Researcher: This site on an MBL fold metallo-hydrolase from a Candidatus Fermentithermobacillaceae bacterium mixes greasy side chains, charges and exposed loop backbone. How does a nanobody cover the nonpolar patches without stranding the polar groups?

The target: MEVHCLSVGPLGTNCYIVSSGKDSLVVDPGEDAGEILSVIREKGLSVNAIIVTHGHFDHYIAAGALQEALGAPVYTGADDLSALRDPGWMAEYMPPGYIAPKEIKGLSDGDTVSAGELTFRVISTPGHSPGSVCLYSPGVLLSGDLLFMGSIGRTDLPGGDSRAIRESLVKVGRLPDDTVVYPGHGPSTTIGEEKASNPYMD

The starting nanobody: QVKLEESGGGLVQAGGSLRLSCAASGRTSSVTEMGWFRQTPGKERELVAAILLVNGGTHYADSVKGRFTISRDNAKSTVYLQMNSLKPEDTAVYYCAAGRYGMVPSYWGPGTQVTVSS

Computed backbone of the complex, before any changes:
């Protein structure tokens, strides 16, 4: 398994291209579809799915353009489907030329997302948004905006829930301590490191 | 490390105005958003206003829209909160905060007291 990180857009969203051989997943294509496509082409990858960890604009602005270019299905947590379909309060942040994804499929807790030999279990982790999900494979957690190095997802935007995010953090805190966390923003970390030092995870 | 220093708090009569300033220093390259939170005793800290440093996009709590204005001076790494038409319910400790968009702010100032008398 290879995890390639692109920092995309003005907010510095981490877009992950996760691959095994030629099979891949694109996670949180927040912006810069041309750069994402360039990396896919340079690596000779087949993109089996586009995954949006939660329905905030900075994680999905490029999803529609990638869907058109690649023909790949777009998924997000079921409770965030409406956010991708109708940006609502996020509409002012959409750049010129924004292409909305045309078909979006919902993910539920315990679902599996696969690309060749790649297998991720979907963990529902509401709080930052209602439909926030993490993708787990042994040793790897793509955490979206649940857990960051030294911080956690904010809950003060529409759909946020401070009680729910605490329950979600307990859930991922049970993962093995050596699990590498690939967050939606900033550097990677581990479950063990954040349990020891993250003030929001106590 | 990013250090935040607030100024401009104090006592003011209802209907009056104050301007808060927050200067950021240190390794600010990872900071994409700055803002102001406030807290009254017995309540959770709440967002007041925030500004995206890359494009100046702003967001306000409903309770302060039309009365408060957040602005920035990127050359001085400083963010301002202009507070007009102040009400007694605006009385709180005001905290400057900074971090990456999407997360609970990683950096906080020590806070400055704003007291609005009737």
């Amino acid at each position: 398994m290879e995890v390639h990180c692109l920092s995309v857009g003005p907010l510095g969203t981490n877009c992950y291209i996760v691959s095994s051989g030629k099979d891949s997943l694109v996670v949180d294509p927040g912006e810069d579809a041309g750069e994402i496509l360039s990396v896919i082409r340079e690596k000779g990858l087949s993109v089996n799915a586009i995954i949006v960890t939660h329905g905030h604009f900075d994680h999905y602005i490029a999803a529609g353009a990638l869907q058109e270019a690649l023909g790949a299905p777009v998924y997000t947590g079921a409770d965030d489907l409406s956010a991708l379909r109708d940006p609502g309060w996020m509409a002012e942040y959409m750049p010129p030329g924004y292409i909305a994804p045309k078909e979006i499929k919902g993910l539920s807790d315990g679902d599996t997302v696969s690309a060749g030999e790649l297998t991720f279990r979907v963990i529902s982790t509401p709080g930052h948004s209602p439909g926030s999900v993490c993708l787990y494979s042994p040793g790897v957690l793509l955490s979206g905006d649940l857990l960051f190095m030294g911080s956690i997802g904010r809950t003060d935007l529409p759909g946020g829930d401070s009680r729910a995010i605490r329950e979600s953090l307990v859930k991922v805190g049970r993962l093995p301590d050596d699990t590498v966390v690939y967050p939606g923003h900033g550097p990677s970390t581990t479950i063990g490191e954040e349990k020891a030092s993250n003030p929001y995870m106590d | 490390q990013v250090k935040l220093e607030e100024s401009g708090g104090g006592l003011v009569q209802a209907g009056g105005s104050l301007r808060l300033s927050c200067a950021a220093s240190g390794r600010t390259s990872s900071v994409t958003e700055m803002g102001w939170f406030r807290q009254t005793p017995g309540k959770e800290r709440e967002l007041v206003a925030a500004i995206l440093l890359v494009n100046g996009g702003t967001h306000y709590a409903d309770s302060v829209k039309g009365r408060f204005t957040i602005s920035r001076d990127n050359a001085k790494s400083t963010v301002y909160l202009q507070m007009n038409s102040l009400k007694p319910e605006d009385t709180a400790v005001y905290y400057c905060a900074a971090g990456r968009y999407g997360m609970v702010p990683s950096y906080w100032g020590p806070g400055t007291q704003v007291t609005v008398s009737s």

Modeller: The structures here are computed, and every binding effect is a prediction drawn from them, not a measurement. Numbering runs sequentially along each chain, without an antibody scheme.

Researcher: Is V54I deleterious to binding?

Modeller: Yes, severely so in the prediction. The binder's Val54, in CDR2, rests against target Pro10, and with isoleucine no reliable complex emerges. The spot may have little room for an extra carbon.

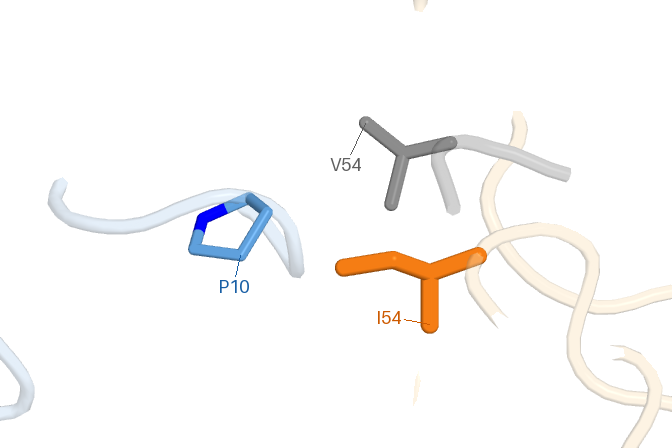
V54I beside target Pro10, with the old side chain gray, the new one orange and target residues blue. Dashes in these pictures mark polar contacts in a single prediction; a bond that most other predictions lack is treated as absent in the text.

Researcher: Is V104Y an upgrade over the current lead, the starting design?

Modeller: No, it is a predicted sideways move. In CDR3, the binder's Val104 makes backbone hydrogen bonds with target Ser151 and Ile152 and lies against Ile152 and Tyr200. Tyrosine keeps these, reaches target Gly153 and Arg154, and hydrogen-bonds to Thr155. The extra contacts bring no evident benefit, so valine stays.

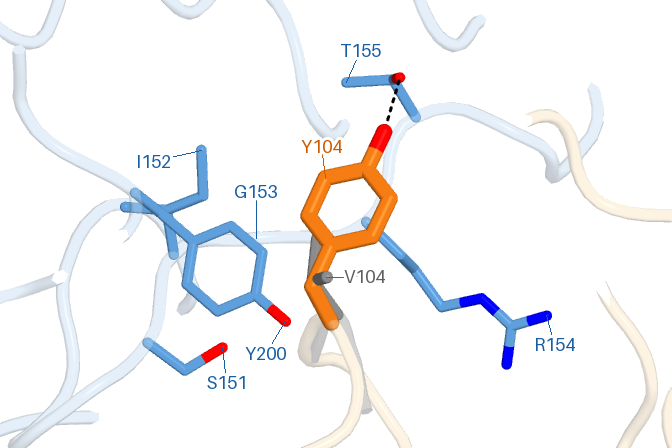
V104Y with target Ser151 through Thr155 and Tyr200.

Researcher: Would Y101F with V104A leave binding unaffected?

Modeller: Yes, essentially unaffected in the model, and neither is kept. The binder's Tyr101, in CDR3, nestles against target Leu11, Phe57 and Asp58; phenylalanine does too, adding Leu157. Ala104 loses the Ser151 bond but retains the Ile152 backbone bond and the packing. The pair seems tolerated, though opposing effects could cancel.

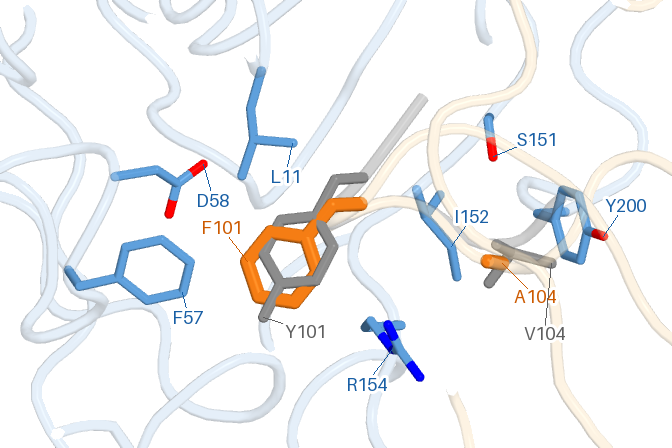
Y101F and V104A with target Leu11, Phe57, Asp58, Ile152 and Tyr200.

Researcher: Does the G57P variant enhance binding?

Modeller: Yes, it enhances predicted binding and becomes the current lead. The binder's Gly57 has no lasting contact, whereas proline sets its ring against target Tyr93, although binder Met103 leaves target Ser151. Proline suits aromatic faces and may also stiffen CDR2.

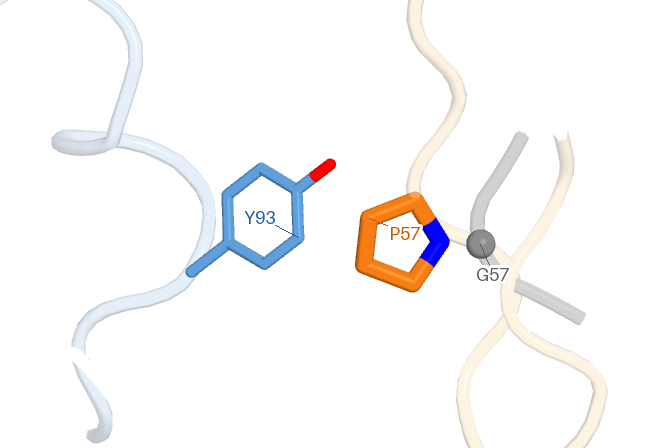
G57P beside target Tyr93.

Researcher: Does Y101K hurt binding?

Modeller: Yes, it hurts computed binding. Lysine still touches target Leu11 and Phe57 but gives up Asp58 and Leu157, which tyrosine meets in the current lead. No salt bridge to Asp58 appears, and a flexible, charged chain probably fills this largely nonpolar pocket less well than a ring.

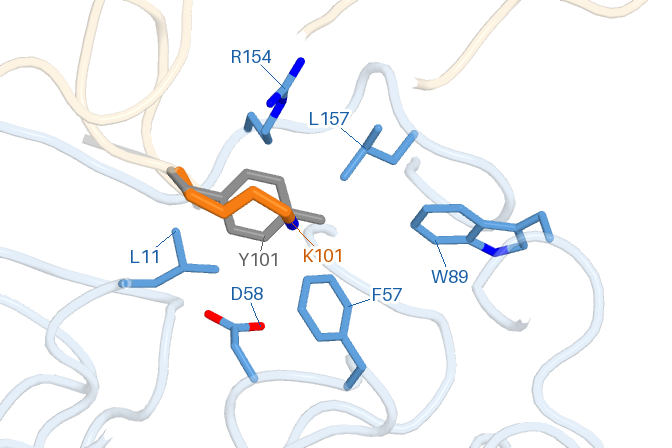
Y101K with target Leu11, Phe57, Asp58 and Leu157.

Researcher: Is T58W deleterious?

Modeller: Yes, it is predicted to be highly deleterious. The binder's Thr58, in CDR2, only grazes target Tyr93, and the tryptophan variant has no trustworthy pose. Its bulk might disturb the loop, but that faint contact hardly explains the loss.

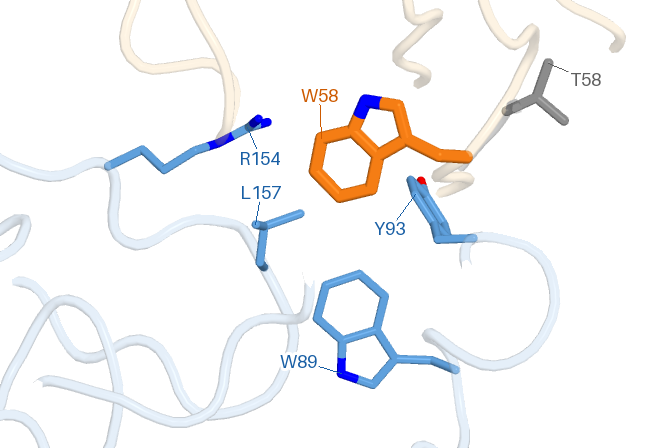
T58W laid onto the earlier design's pose, near target Trp89 and Tyr93.

Researcher: Is E33W an upgrade?

Modeller: No, it is a steep predicted downgrade. The binder's Glu33, in CDR1, forms a salt bridge with target Arg154. Tryptophan removes the charge and adds bulk, either of which could explain why the variant finds no dependable placement.

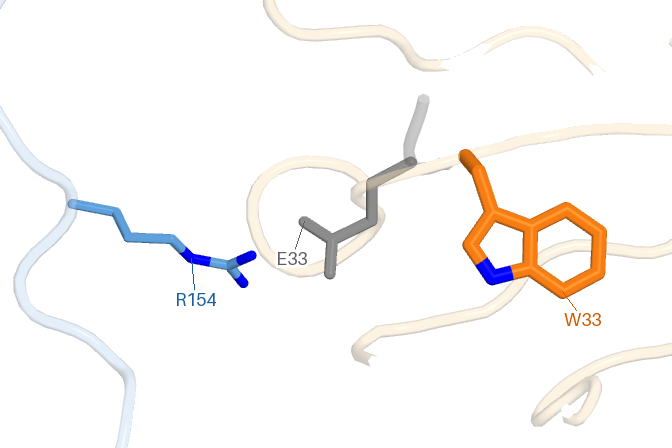
E33W beside target Arg154.

Researcher: Is it true that R100S would leave binding unaffected?

Modeller: No, binding is expected to drop. The binder's Arg100, in CDR3, leans on target His185. Serine seems too short to hold any contact, and Met103 regaining target Ser151 does not compensate.

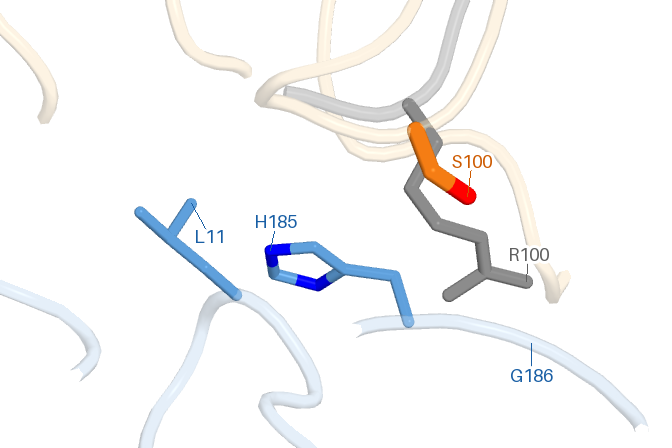
R100S near target Leu11, His185 and Gly186.

Researcher: Does the V104T variant enhance binding?

Modeller: No, it reduces modelled binding. Threonine keeps the backbone bond to target Ile152 and the Tyr200 contact, and adds hydrogen bonds to Ser151 and the backbone of Ile152 and Gly153. However, it loses the packing against Ile152 that valine, tyrosine and alanine share. The new bonds may not repay that loss and the cost of stripping water from a hydroxyl.

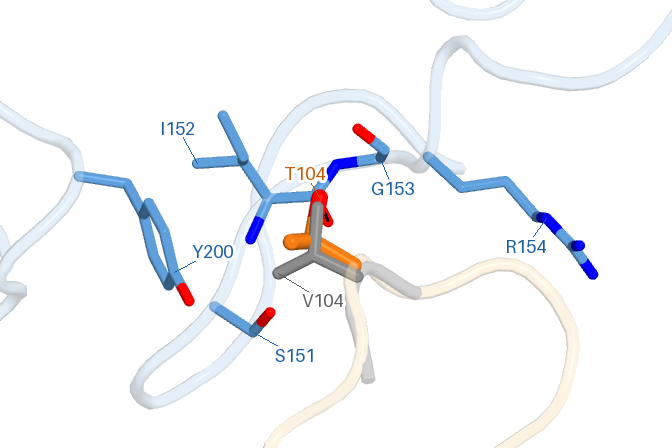
V104T with target Ser151, Ile152, Gly153 and Tyr200.

Researcher: Does Y101D hurt binding?

Modeller: Yes, badly, according to the prediction, with no credible complex remaining. Aspartate would trade the ring lying against target Leu11, Phe57 and Leu157 for a short carboxylate near target Asp58. Lost packing and charge repulsion are both plausible causes.

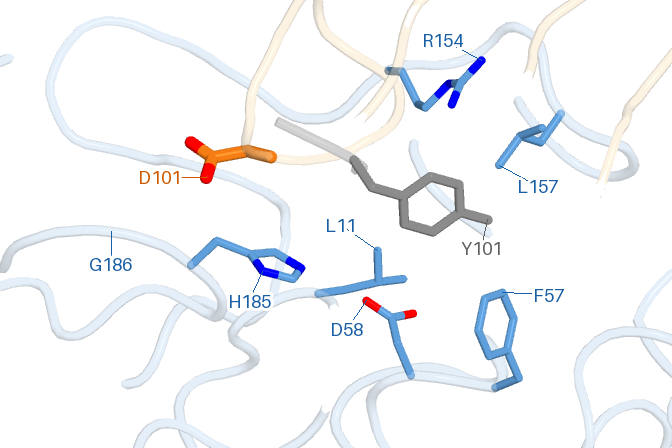
Y101D laid onto the earlier design's pose, among target Leu11, Phe57, Asp58 and Leu157.

Researcher: Is E33Q deleterious?

Modeller: Yes, the model finds it deleterious, though less so than tryptophan. The salt bridge to target Arg154 becomes a hydrogen bond, and binder Met103 shifts from target His185 to Ser151. Since glutamine nearly matches glutamate in shape, the charge itself appears to matter.

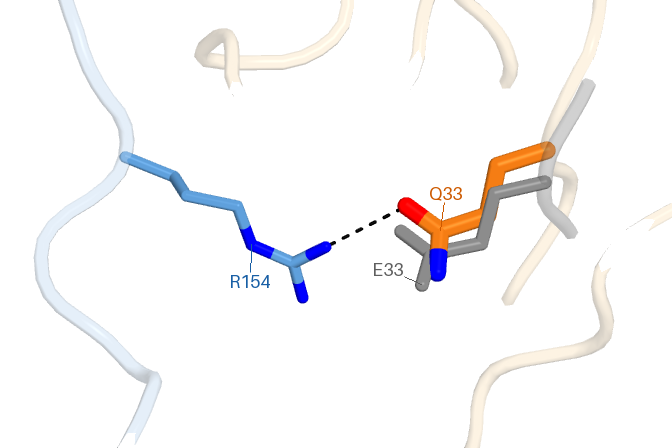
E33Q beside target Arg154.

Researcher: Is Y101L with V104F an upgrade?

Modeller: No, the pair is a large predicted downgrade and yields no convincing pose. Leucine removes the ring beside target Leu11 and Phe57, while phenylalanine adds bulk by Ile152 and Tyr200. Tyrosine's earlier fit at 104 casts suspicion on the leucine, but neither replacement is isolated.

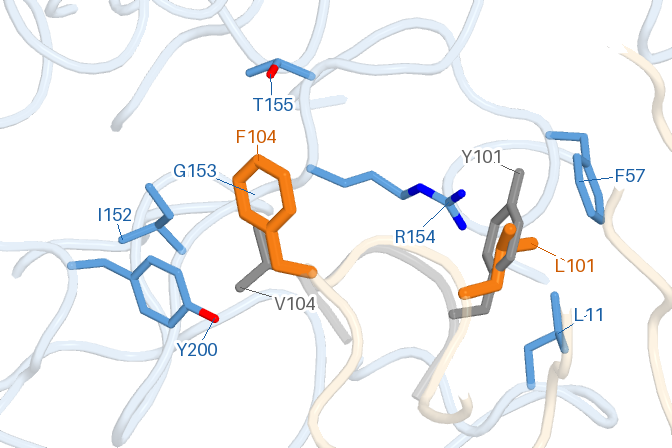
Y101L and V104F with target Leu11, Phe57, Ile152 and Tyr200.

Researcher: Would H59Y leave binding unaffected?

Modeller: No, predicted binding rises, making this the current lead, with Pro57 retained. The binder's His59, at the end of CDR2, touches target Pro158. Tyrosine keeps that contact and also reaches Trp89, so the larger ring probably bridges the two nonpolar surfaces better.

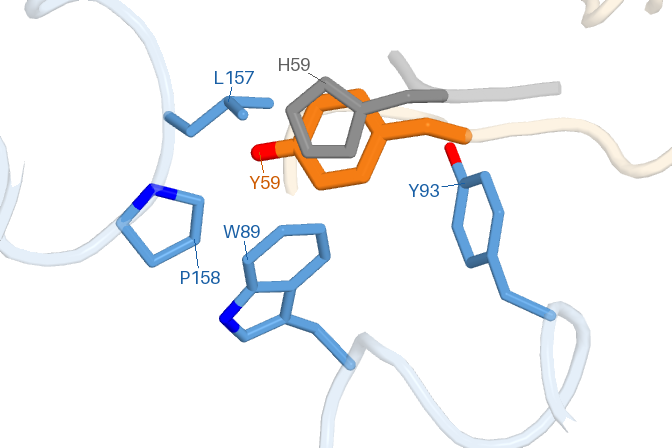
H59Y with target Trp89, Tyr93, Leu157 and Pro158.

Researcher: Does the R100Y variant enhance binding?

Modeller: No, it sharply reduces computed binding. Tyrosine keeps arginine's contact with target His185 and adds Gly186. Elsewhere, CDR3 gains contacts with target Ser151, but binder Tyr59 loses Trp89 and Pro158, and framework Phe37 loses target Asp156. The rigid ring may shift the whole nanobody.

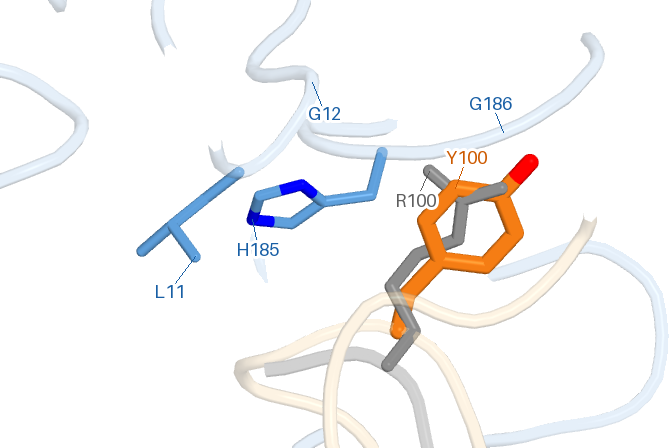
R100Y with target Leu11, Gly12, His185 and Gly186.

Researcher: Does P57L with M103G hurt binding?

Modeller: Yes, the pair is expected to hurt greatly. Leu57 keeps target Tyr93 and adds Leu11. In CDR3, Met103 lies against target Phe148 and His185, whereas glycine only skims the area. Despite some new contacts, binder Phe37's partner loop and its surroundings are not enough to tell the two effects apart; what stands out is that binder Tyr101 loses target Phe57 and Asp58, and Leu52 loses Tyr93.

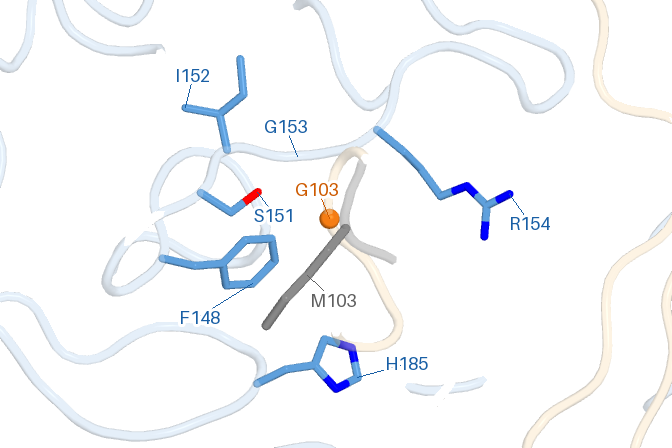
M103G with target Phe148, Ser151 through Arg154 and His185.

Researcher: Is N55I deleterious?

Modeller: Yes, strongly so in the model. The binder's Asn55, in CDR2, just brushes target Pro10, and isoleucine packs against it. That contact does not explain the loss; perhaps the loop needs a backbone shape that asparagine adopts more easily.

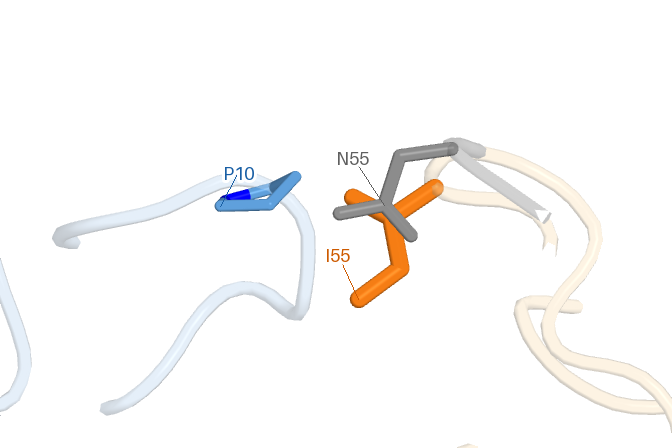
N55I beside target Pro10.

Researcher: Is P57L alone an upgrade?

Modeller: No, it is a predicted downgrade. Leucine still meets target Tyr93, but binder Arg100 loses His185, suggesting that proline contributes loop shape as well as contact. The drop is milder than with M103G included, so removing methionine probably adds its own cost there.

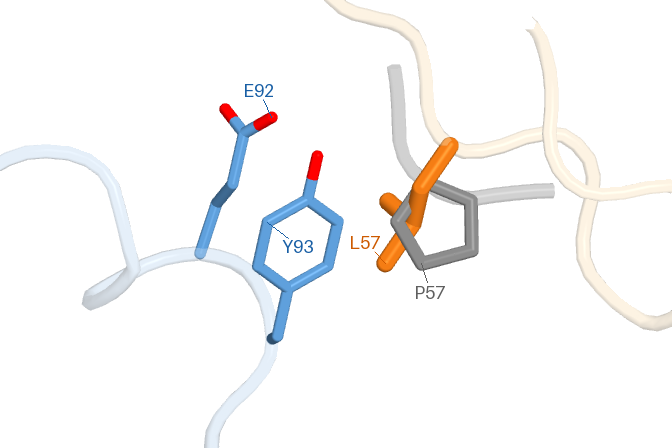
P57L beside target Glu92 and Tyr93.

Researcher: Would G99Q with Y101F leave binding unaffected?

Modeller: No, modelled binding rises, and both are kept. In CDR3, Gly99 has no persistent contact, while glutamine lightly touches target Arg154. Phe101 preserves tyrosine's packing on target Leu11, Phe57 and Asp58, adds Tyr93, and makes a backbone hydrogen bond to Arg154. The loop may be better seated, but neither replacement alone can take the credit.

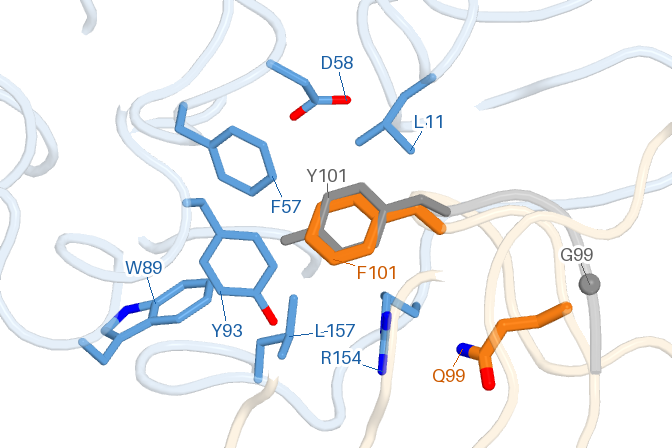
G99Q and Y101F with target Leu11, Phe57, Asp58, Tyr93 and Arg154.

Researcher: Which design is best overall?

Modeller: The one carrying G57P, H59Y, G99Q and Y101F. It is predicted to bind far better than the start, with a confidently modelled interface.

Its sequence: QVKLEESGGGLVQAGGSLRLSCAASGRTSSVTEMGWFRQTPGKERELVAAILLVNGPTYYADSVKGRFTISRDNAKSTVYLQMNSLKPEDTAVYYCAAQRFGMVPSYWGPGTQVTVSS

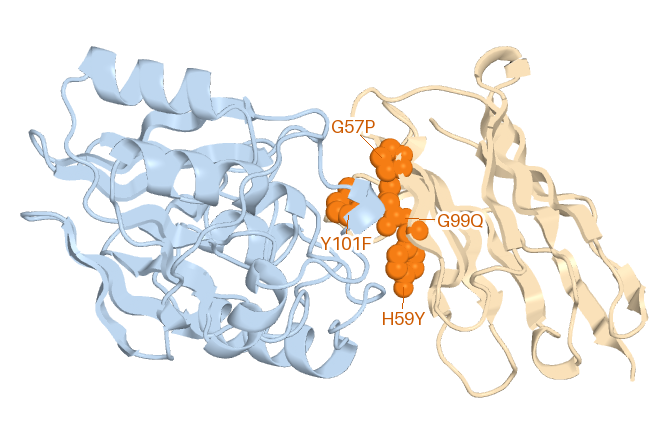
The whole final complex, with the target pale blue, the binder pale orange and side chains that differ from the start as orange spheres.

Researcher: What does this target want from a binder?

Modeller: The predictions favor a negative charge at binder position 33 facing target Arg154, and CDR3 backbone bonds to Arg154 and Ile152. They favor an aromatic ring at 101 against target Leu11, Phe57 and Asp58, arginine at 100 by His185, methionine at 103 on Phe148, and a side chain at 104 that packs on Ile152 and Tyr200. In CDR2, they favor valine at 54 on target Pro10, proline at 57 on Tyr93, and tyrosine at 59 spanning Trp89 and Pro158.

They disfavor charge at 101, a neutral residue at 33, serine or tyrosine at 100, threonine at 104, isoleucine at 54 or 55, and tryptophan at 58. A new contact seems worthwhile only when the rest of the interface stays seated.